# Tuning a nanobody against a HicB family protein

The target is a HicB family toxin-antitoxin system protein from Actinomycetes, possibly a single domain of it.

Target sequence: MTTTYDVTVTREGKWWMVDIPALDGLTQARRLAEAGQMAREWIAVTTETPIDDIAVNVTVERVGDIDVSAQLDEIHRQRERAAELEREALAHAAALAKALAAQDVPVRDIGAALGVSFQRAHQLVRTAAA

Starting nanobody, numbered sequentially rather than by an antibody scheme: QVQLAESGGGLVQAGGSLRLSCAASGRSISEYAMGWFRQAPGKERDFVAGIPRFSDRTYYADSVKGRFTITRDNYKNTLYLQMDSLKPEDTAVYYCKGVRFDYDSGSYENVWGQGTLVTVSS

Here is the predicted structure of the unmutated complex.
Amino acid sequence: MTTTYDVTVTREGKWWMVDIPALDGLTQARRLAEAGQMAREWIAVTTETPIDDIAVNVTVERVGDIDVSAQLDEIHRQRERAAELEREALAHAAALAKALAAQDVPVRDIGAALGVSFQRAHQLVRTAAA
Amino acid sequence: QVQLAESGGGLVQAGGSLRLSCAASGRSISEYAMGWFRQAPGKERDFVAGIPRFSDRTYYADSVKGRFTITRDNYKNTLYLQMDSLKPEDTAVYYCKGVRFDYDSGSYENVWGQGTLVTVSS
Repeated sequence: MTTTYDVTVTREGKWWMVDIPALDGLTQARRLAEAGQMAREWIAVTTETPIDDIAVNVTVERVGDIDVSAQLDEIHRQRERAAELEREALAHAAALAKALAAQDVPVRDIGAALGVSFQRAHQLVRTAAA
Repeated sequence: QVQLAESGGGLVQAGGSLRLSCAASGRSISEYAMGWFRQAPGKERDFVAGIPRFSDRTYYADSVKGRFTITRDNYKNTLYLQMDSLKPEDTAVYYCKGVRFDYDSGSYENVWGQGTLVTVSS
């Protein structure tokens, strides 16, 4: 059975401090990428849990006055919105390409009208579903 | 891989003191997260004390906090457990443990010593 521990990381001096709240544990890492391994090392030394049954979820909390976790959440939300907008634009472009094709506009001219290559216009006219 | 050997166990009266040693060979204990565990007759092996690889912050089971002290001597390549104010419930086989993530091979070392018996008489 795998036990997953939440692990939080903060920067102090030239060390990444690795906090394991469920165990009141604290260790350190020189590189951020190593924090998970350091946490699993510490958990294994303080429990009878086999290393293969230890999983960790590492979150960077703060560096100085910077709330890293909050800023990463906002970046993630912004990326999700951008992906949604890209999907909407593609759907709209495909609907327009198909409408033009229904008016017997040649695919080469559909590409010119939409500002895309011939190959791209051909793909948009053939996009399934609507 | 490290080899661990415990010593210093024995019979002691309640209220007494004992110092356990865990001598390491093959690799430096400075490369390991180190700990002590104990197993009383008929019971599971329980955590006693630990010290992380890169930190001098020590951690103790509630049952021994304030009475036991873990220390690491990198020069002698030895982990110690100073046990003061001993009680009969401290009677157990005490084990030293070392854990290290080897970044070069991508694997963990997880090593136990053979154990040393501590008996605390009433």

All structures and binding effects described here are computed, and none has been measured.

## 1. M to P at position 34

Binder M34, in CDR1, only grazes target V45. Proline here is expected to reduce affinity, so the starting design remains the baseline.

The variant has no reliable bound structure. With so little direct contact to lose, the likely problem is that proline restricts the backbone and removes its amide hydrogen, disturbing the nanobody's own fold.

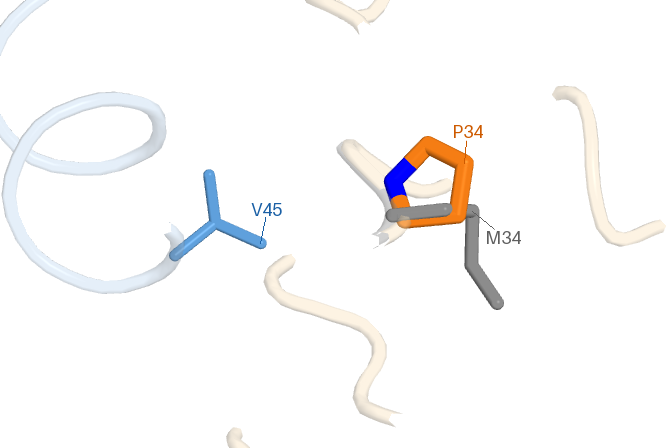
M to P at position 34 near target V45, overlaid on the baseline pose, with the old side chain gray, the new one orange and the target blue. Each close-up shows one of several predicted models, with close polar atoms joined by dashes; the text counts only contacts that most of the models share.

## 2. F to M at position 101

In CDR3, F101 rests against target Q37, and its backbone hydrogen-bonds to target E41. Methionine comes out behind in the prediction and is dropped.

The complex cannot be modelled with confidence. Methionine could make the same backbone bond, which suggests that the flat, rigid ring contributes something a flexible chain does not.

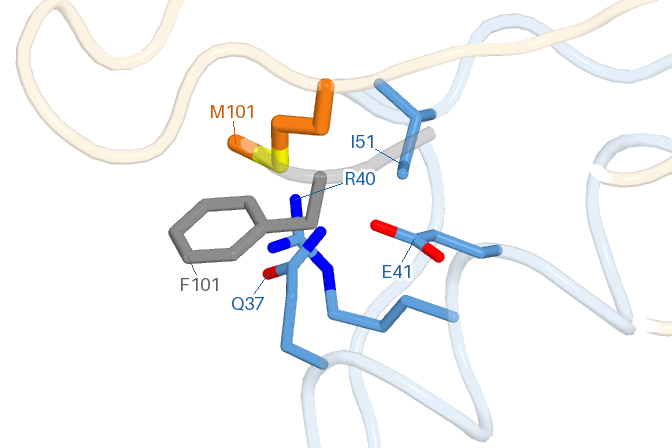
F to M at position 101, with target Q37, R40, E41 and I51.

## 3. P to R at position 52, S to D at position 55

Both changes are in CDR2, where P52 lies against target W42 and S55 brushes target Q28. The predicted effect is negative, and neither is kept.

No dependable pose emerges. Arginine may be too large for the space beside W42, or aspartate may be unwelcome on this acidic face of the target.

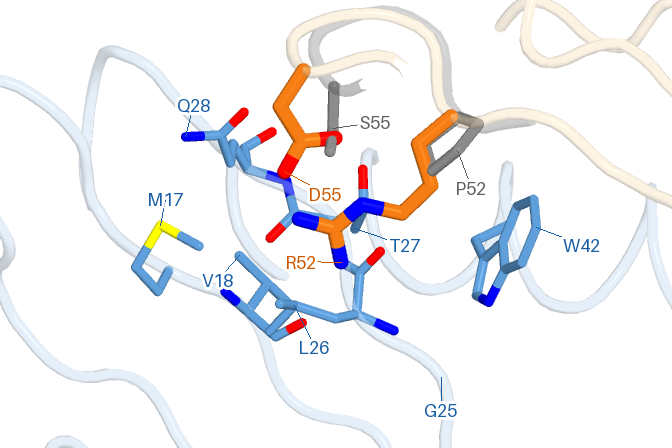
P to R at position 52 and S to D at position 55, overlaid on the baseline pose near target L26, T27, Q28 and W42.

## 4. Y to I at position 59, Y to F at position 103

Y59 in CDR2 contacts target D24 and W42 and hydrogen-bonds to the backbone of target L23. Y103 in CDR3 touches target E34. The pair is expected to enhance affinity greatly, and it becomes the baseline.

I59 keeps only the W42 contact, while F103 spreads across target E34, Q37 and M38. Binder A33, F47 and R53 pick up target W42, V45 and M38 respectively, and binder N110 loses target I51. The less polar side chains may let the nanobody settle more closely on the target helix, outweighing the lost hydrogen bond, though the credit cannot be divided between them.

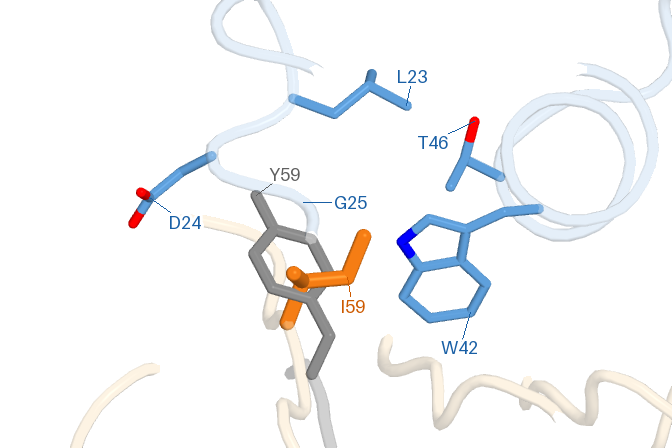
Y to I at position 59, with target L23, D24, G25, W42 and T46.

## 5. Y to F at position 108

Y108 in CDR3 hydrogen-bonds to target Q37 and R40 in the starting design, but in the current baseline it just leans on target I51. Phenylalanine is predicted to be advantageous and is carried forward.

F108 lies against target R40, E41 and I51. Binder N110 regains target I51, while binder A33 loses target W42. A hydroxyl without a partner is costly to bury, so removing it probably helps the ring nestle against the carbon stretches of R40 and E41.

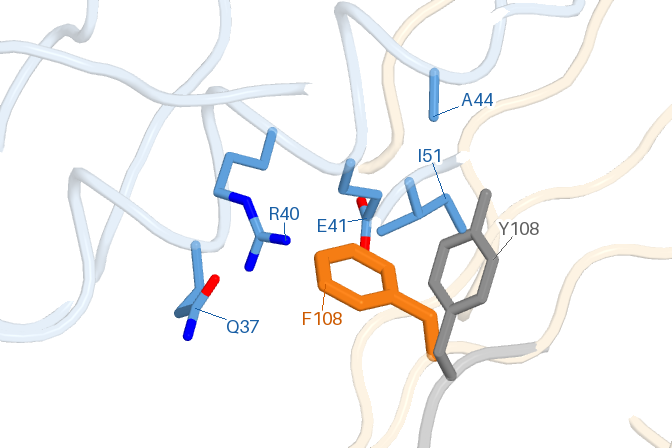
Y to F at position 108, with target Q37, R40, E41, A44 and I51.

## 6. I to V at position 51, R to K at position 57

In CDR2, the binder's own I51 hardly reaches target W42, while R57 forms a salt bridge with target D24 and contacts target L26. The changes are predicted to be tolerated, with no real gain, so the baseline stands.

V51 remains marginal. K57 preserves both interactions and adds a hydrogen bond to the D24 backbone. Binder I59 gains target T46, and binder N110 loses target I51. Retaining the positive charge plausibly explains the even result.

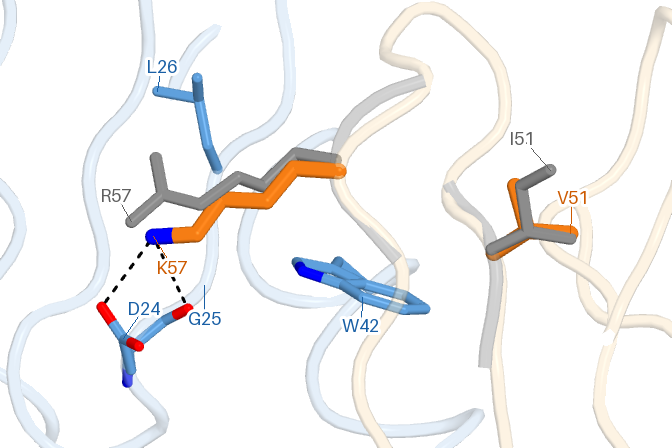
I to V at position 51 and R to K at position 57, with target D24, G25, L26 and W42.

## 7. F to Y at position 54, S to N at position 55

F54 in CDR2 sits against target W15, Q28 and M38. Its neighbour S55 now touches Q28 and hydrogen-bonds to the backbone of target L26. This variant comes out ahead in the prediction and takes over as the baseline.

Y54 has the same partners as before. N55 retains the L26 bond and forms another with Q28, while binder N110 loses target I51. The longer reach of the amide is a plausible source of the gain, but the tyrosine may also contribute.

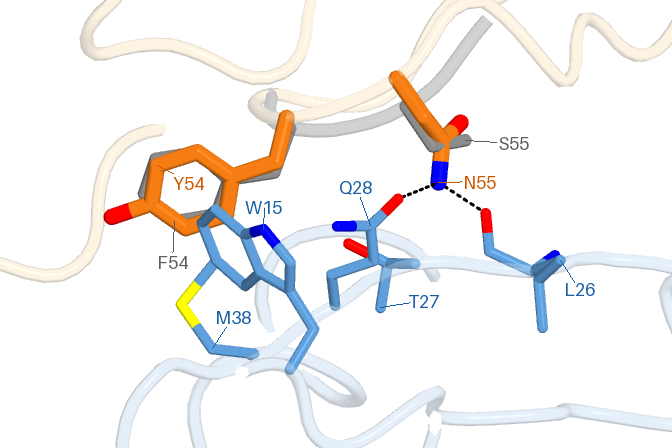
F to Y at position 54 and S to N at position 55, with target W15, L26, T27, Q28 and M38.

## 8. G to E at position 50, R to P at position 53

G50 in CDR2 lies just within reach of target W42 and V45. Binder R53 contacts target M38 and forms a salt bridge with target E41. The combination is predicted to be severely damaging and is discarded.

The binding arrangement becomes uncertain. Proline cannot supply the salt bridge, and glutamate probably forces a charge into a cramped, nonpolar spot. Either could be enough.

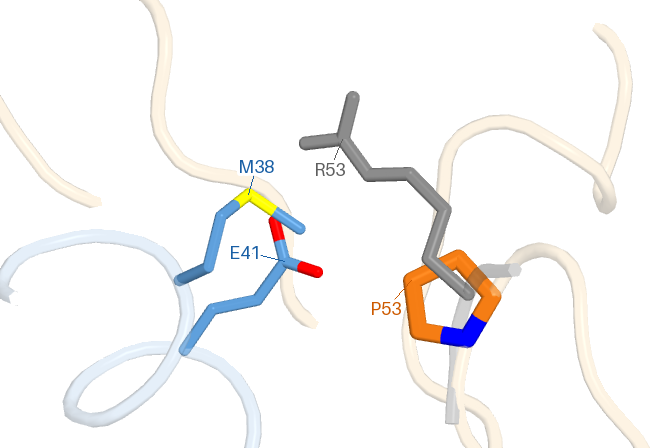
R to P at position 53, overlaid on the baseline pose, with target M38 and E41.

## 9. Y to N at position 54, F to R at position 103

Binder Y54 covers target W15, Q28 and M38, and binder F103 covers target E34, Q37 and M38. Replacing them is expected to reduce affinity sharply, so both stay.

There is no trustworthy pose to inspect. The variant trades the rings around M38 for a small amide and a charged chain, which likely strips away important hydrophobic packing.

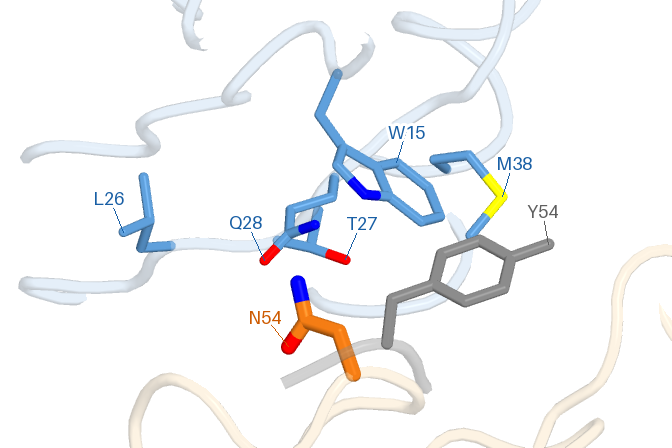
Y to N at position 54, overlaid on the baseline pose, with target W15, Q28 and M38.

## 10. K to Y at position 97, F to H at position 101

K97 in CDR3 hydrogen-bonds to the target backbone at A44 and T47. Binder F101 still meets target Q37 and E41. The predicted effect is negative, leaving the baseline unchanged.

Y97 touches target V45 but makes neither backbone bond, and binder F37 trades target T47 for E48. H101 keeps the old contacts and adds a hydrogen bond to Q37. Lysine suits the exposed carbonyls at the end of a helix, so its loss is a reasonable suspect, although histidine may share the blame.

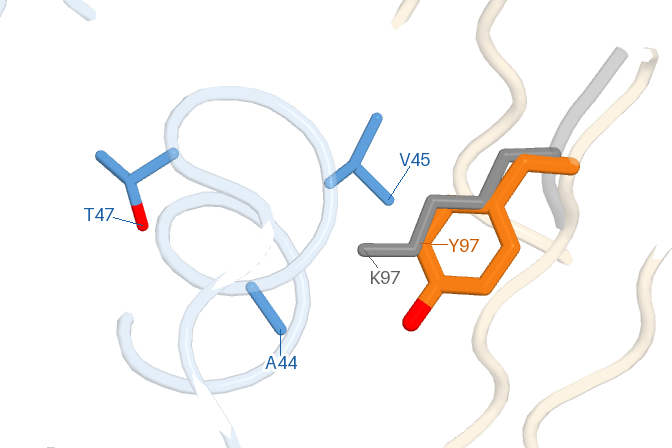
K to Y at position 97, with target A44, V45 and T47.

## 11. P to E at position 52, F to A at position 101

Binder P52 fits against target T27 and W42, and the F101 ring rests on target Q37. The variant falls far behind in the prediction and is set aside.

E52 hydrogen-bonds to T27 but leaves W42. A101 touches target Q37 and E41 and keeps its backbone bond. Binder A33, R53 and Y54 lose target E41, M38 and W15 respectively, which suggests a broad loosening that the new hydrogen bond cannot offset.

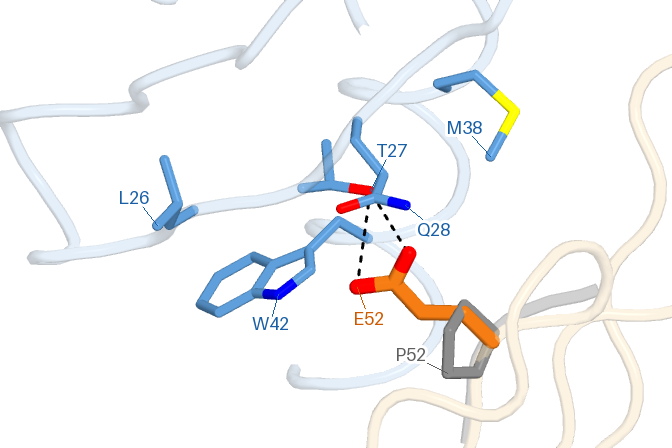
P to E at position 52, with the baseline binder overlaid on the variant's pose near target T27, Q28, M38 and W42.

## 12. Y to F at position 54, I to Y at position 59

Binder Y54 contacts target W15, Q28 and M38, and binder I59 contacts target W42. Restoring both starting residues has a strongly negative predicted effect, and the baseline holds.

F54 keeps the same partners. Y59 touches target G25 and W42 and bonds to the L26 backbone, but binder F47 loses target V45 and binder P52 loses target T27. The bulkier residue at 59 may prop the surfaces apart, though it is not tested alone.

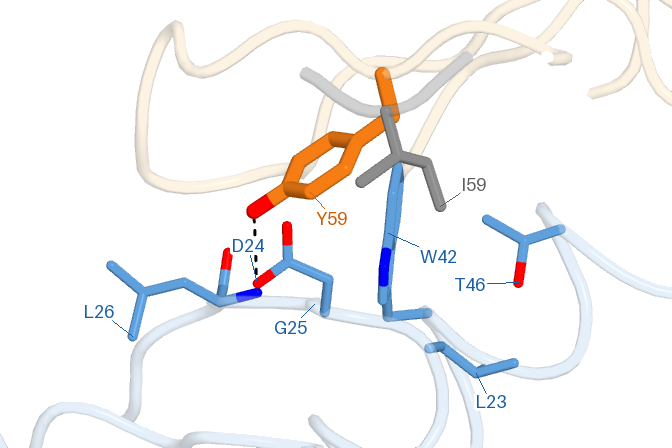
I to Y at position 59, with target L23, D24, G25, L26, W42 and T46.

## 13. Y to G at position 54, I to F at position 59

This variant removes the ring lying on target W15, Q28 and M38, and adds one where I59 meets target W42. It is expected to reduce affinity greatly and is not kept.

G54 offers only a backbone hydrogen bond to Q28. F59 still touches W42, and binder N110 regains target I51. Lost packing at 54 is a likely cause, and a ring at 59 may again fit poorly.

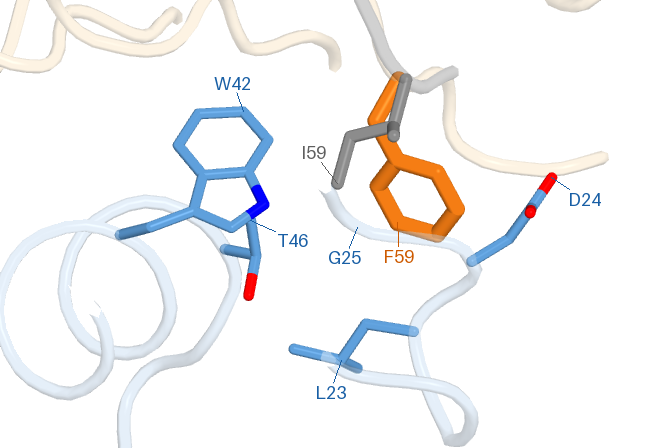
I to F at position 59, with target L23, D24, G25, W42 and T46.

## 14. I to L at position 51

Binder I51 makes only glancing contact with target W42. Leucine comes out about level in the prediction, so the baseline keeps isoleucine.

L51 is just as peripheral. Together with the valine variant, this suggests that similar aliphatic residues are interchangeable here.

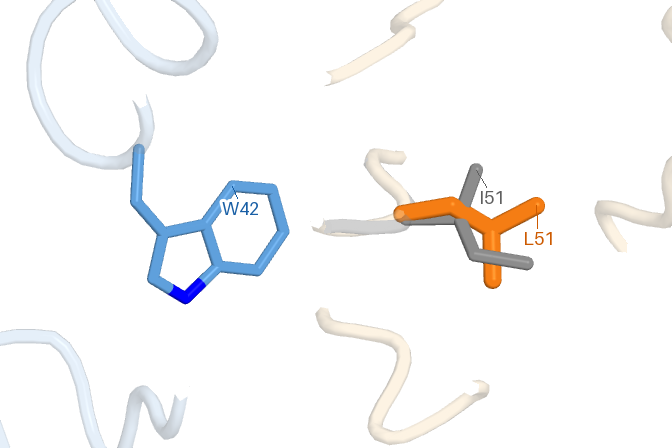
I to L at position 51, with target W42.

## 15. G to V at position 50

Binder G50 skims target W42 and V45. Valine is predicted to be highly damaging and is rejected.

No convincing complex is obtained. Because this change stands alone, it points to a need for glycine itself, probably because a branched side chain has no room against the helix.

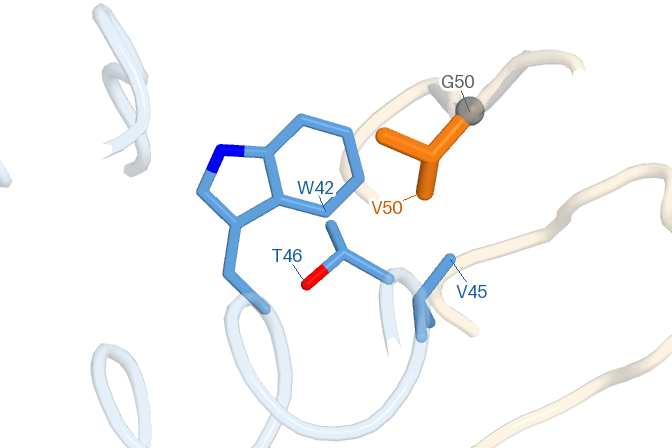
G to V at position 50, overlaid on the baseline pose, with target W42, V45 and T46.

## What this target wants from a binder

The best design is variant 7, which comes out far ahead of the start in the prediction and has a confidently modelled interface. It carries F to Y at position 54, S to N at 55, Y to I at 59, and Y to F at both 103 and 108.

Final sequence: QVQLAESGGGLVQAGGSLRLSCAASGRSISEYAMGWFRQAPGKERDFVAGIPRYNDRTIYADSVKGRFTITRDNYKNTLYLQMDSLKPEDTAVYYCKGVRFDFDSGSFENVWGQGTLVTVSS

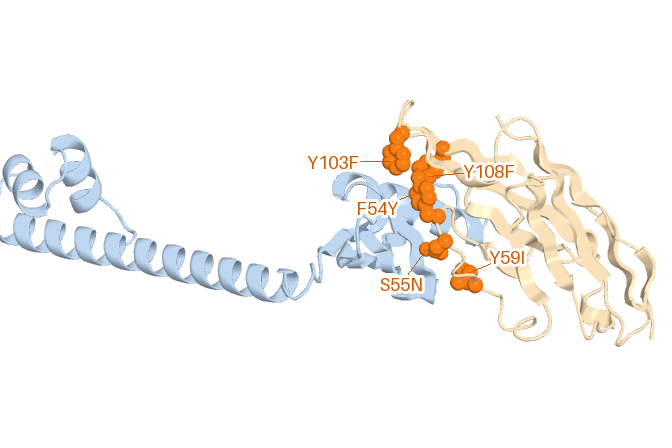
The final complex, with the target pale blue, the binder pale orange and the side chains that differ from the start as orange spheres.

The predictions favor close, largely nonpolar packing along the target helix from E34 to T46. That means aromatic rings at binder positions 54, 101, 103 and 108, and compact G50, P52 and I59 around target W42. Binder A33, V99 and the framework residues F37 and F47 also line the helix, while R45 and W112 meet target E48, but none of these is varied.

The favored polar residues have specific partners. Binder R53 pairs with target E41, a positive charge at 57 with target D24, N55 with target L26 and Q28, and K97 with the backbone at the helix end. Many of these preferences rest on paired changes and are therefore tentative.

The predictions argue against proline at 34, added bulk at 50, charge at 52, a ring at 59, and giving up the aromatic contacts. They also give little reason to trade packing for an extra hydrogen bond.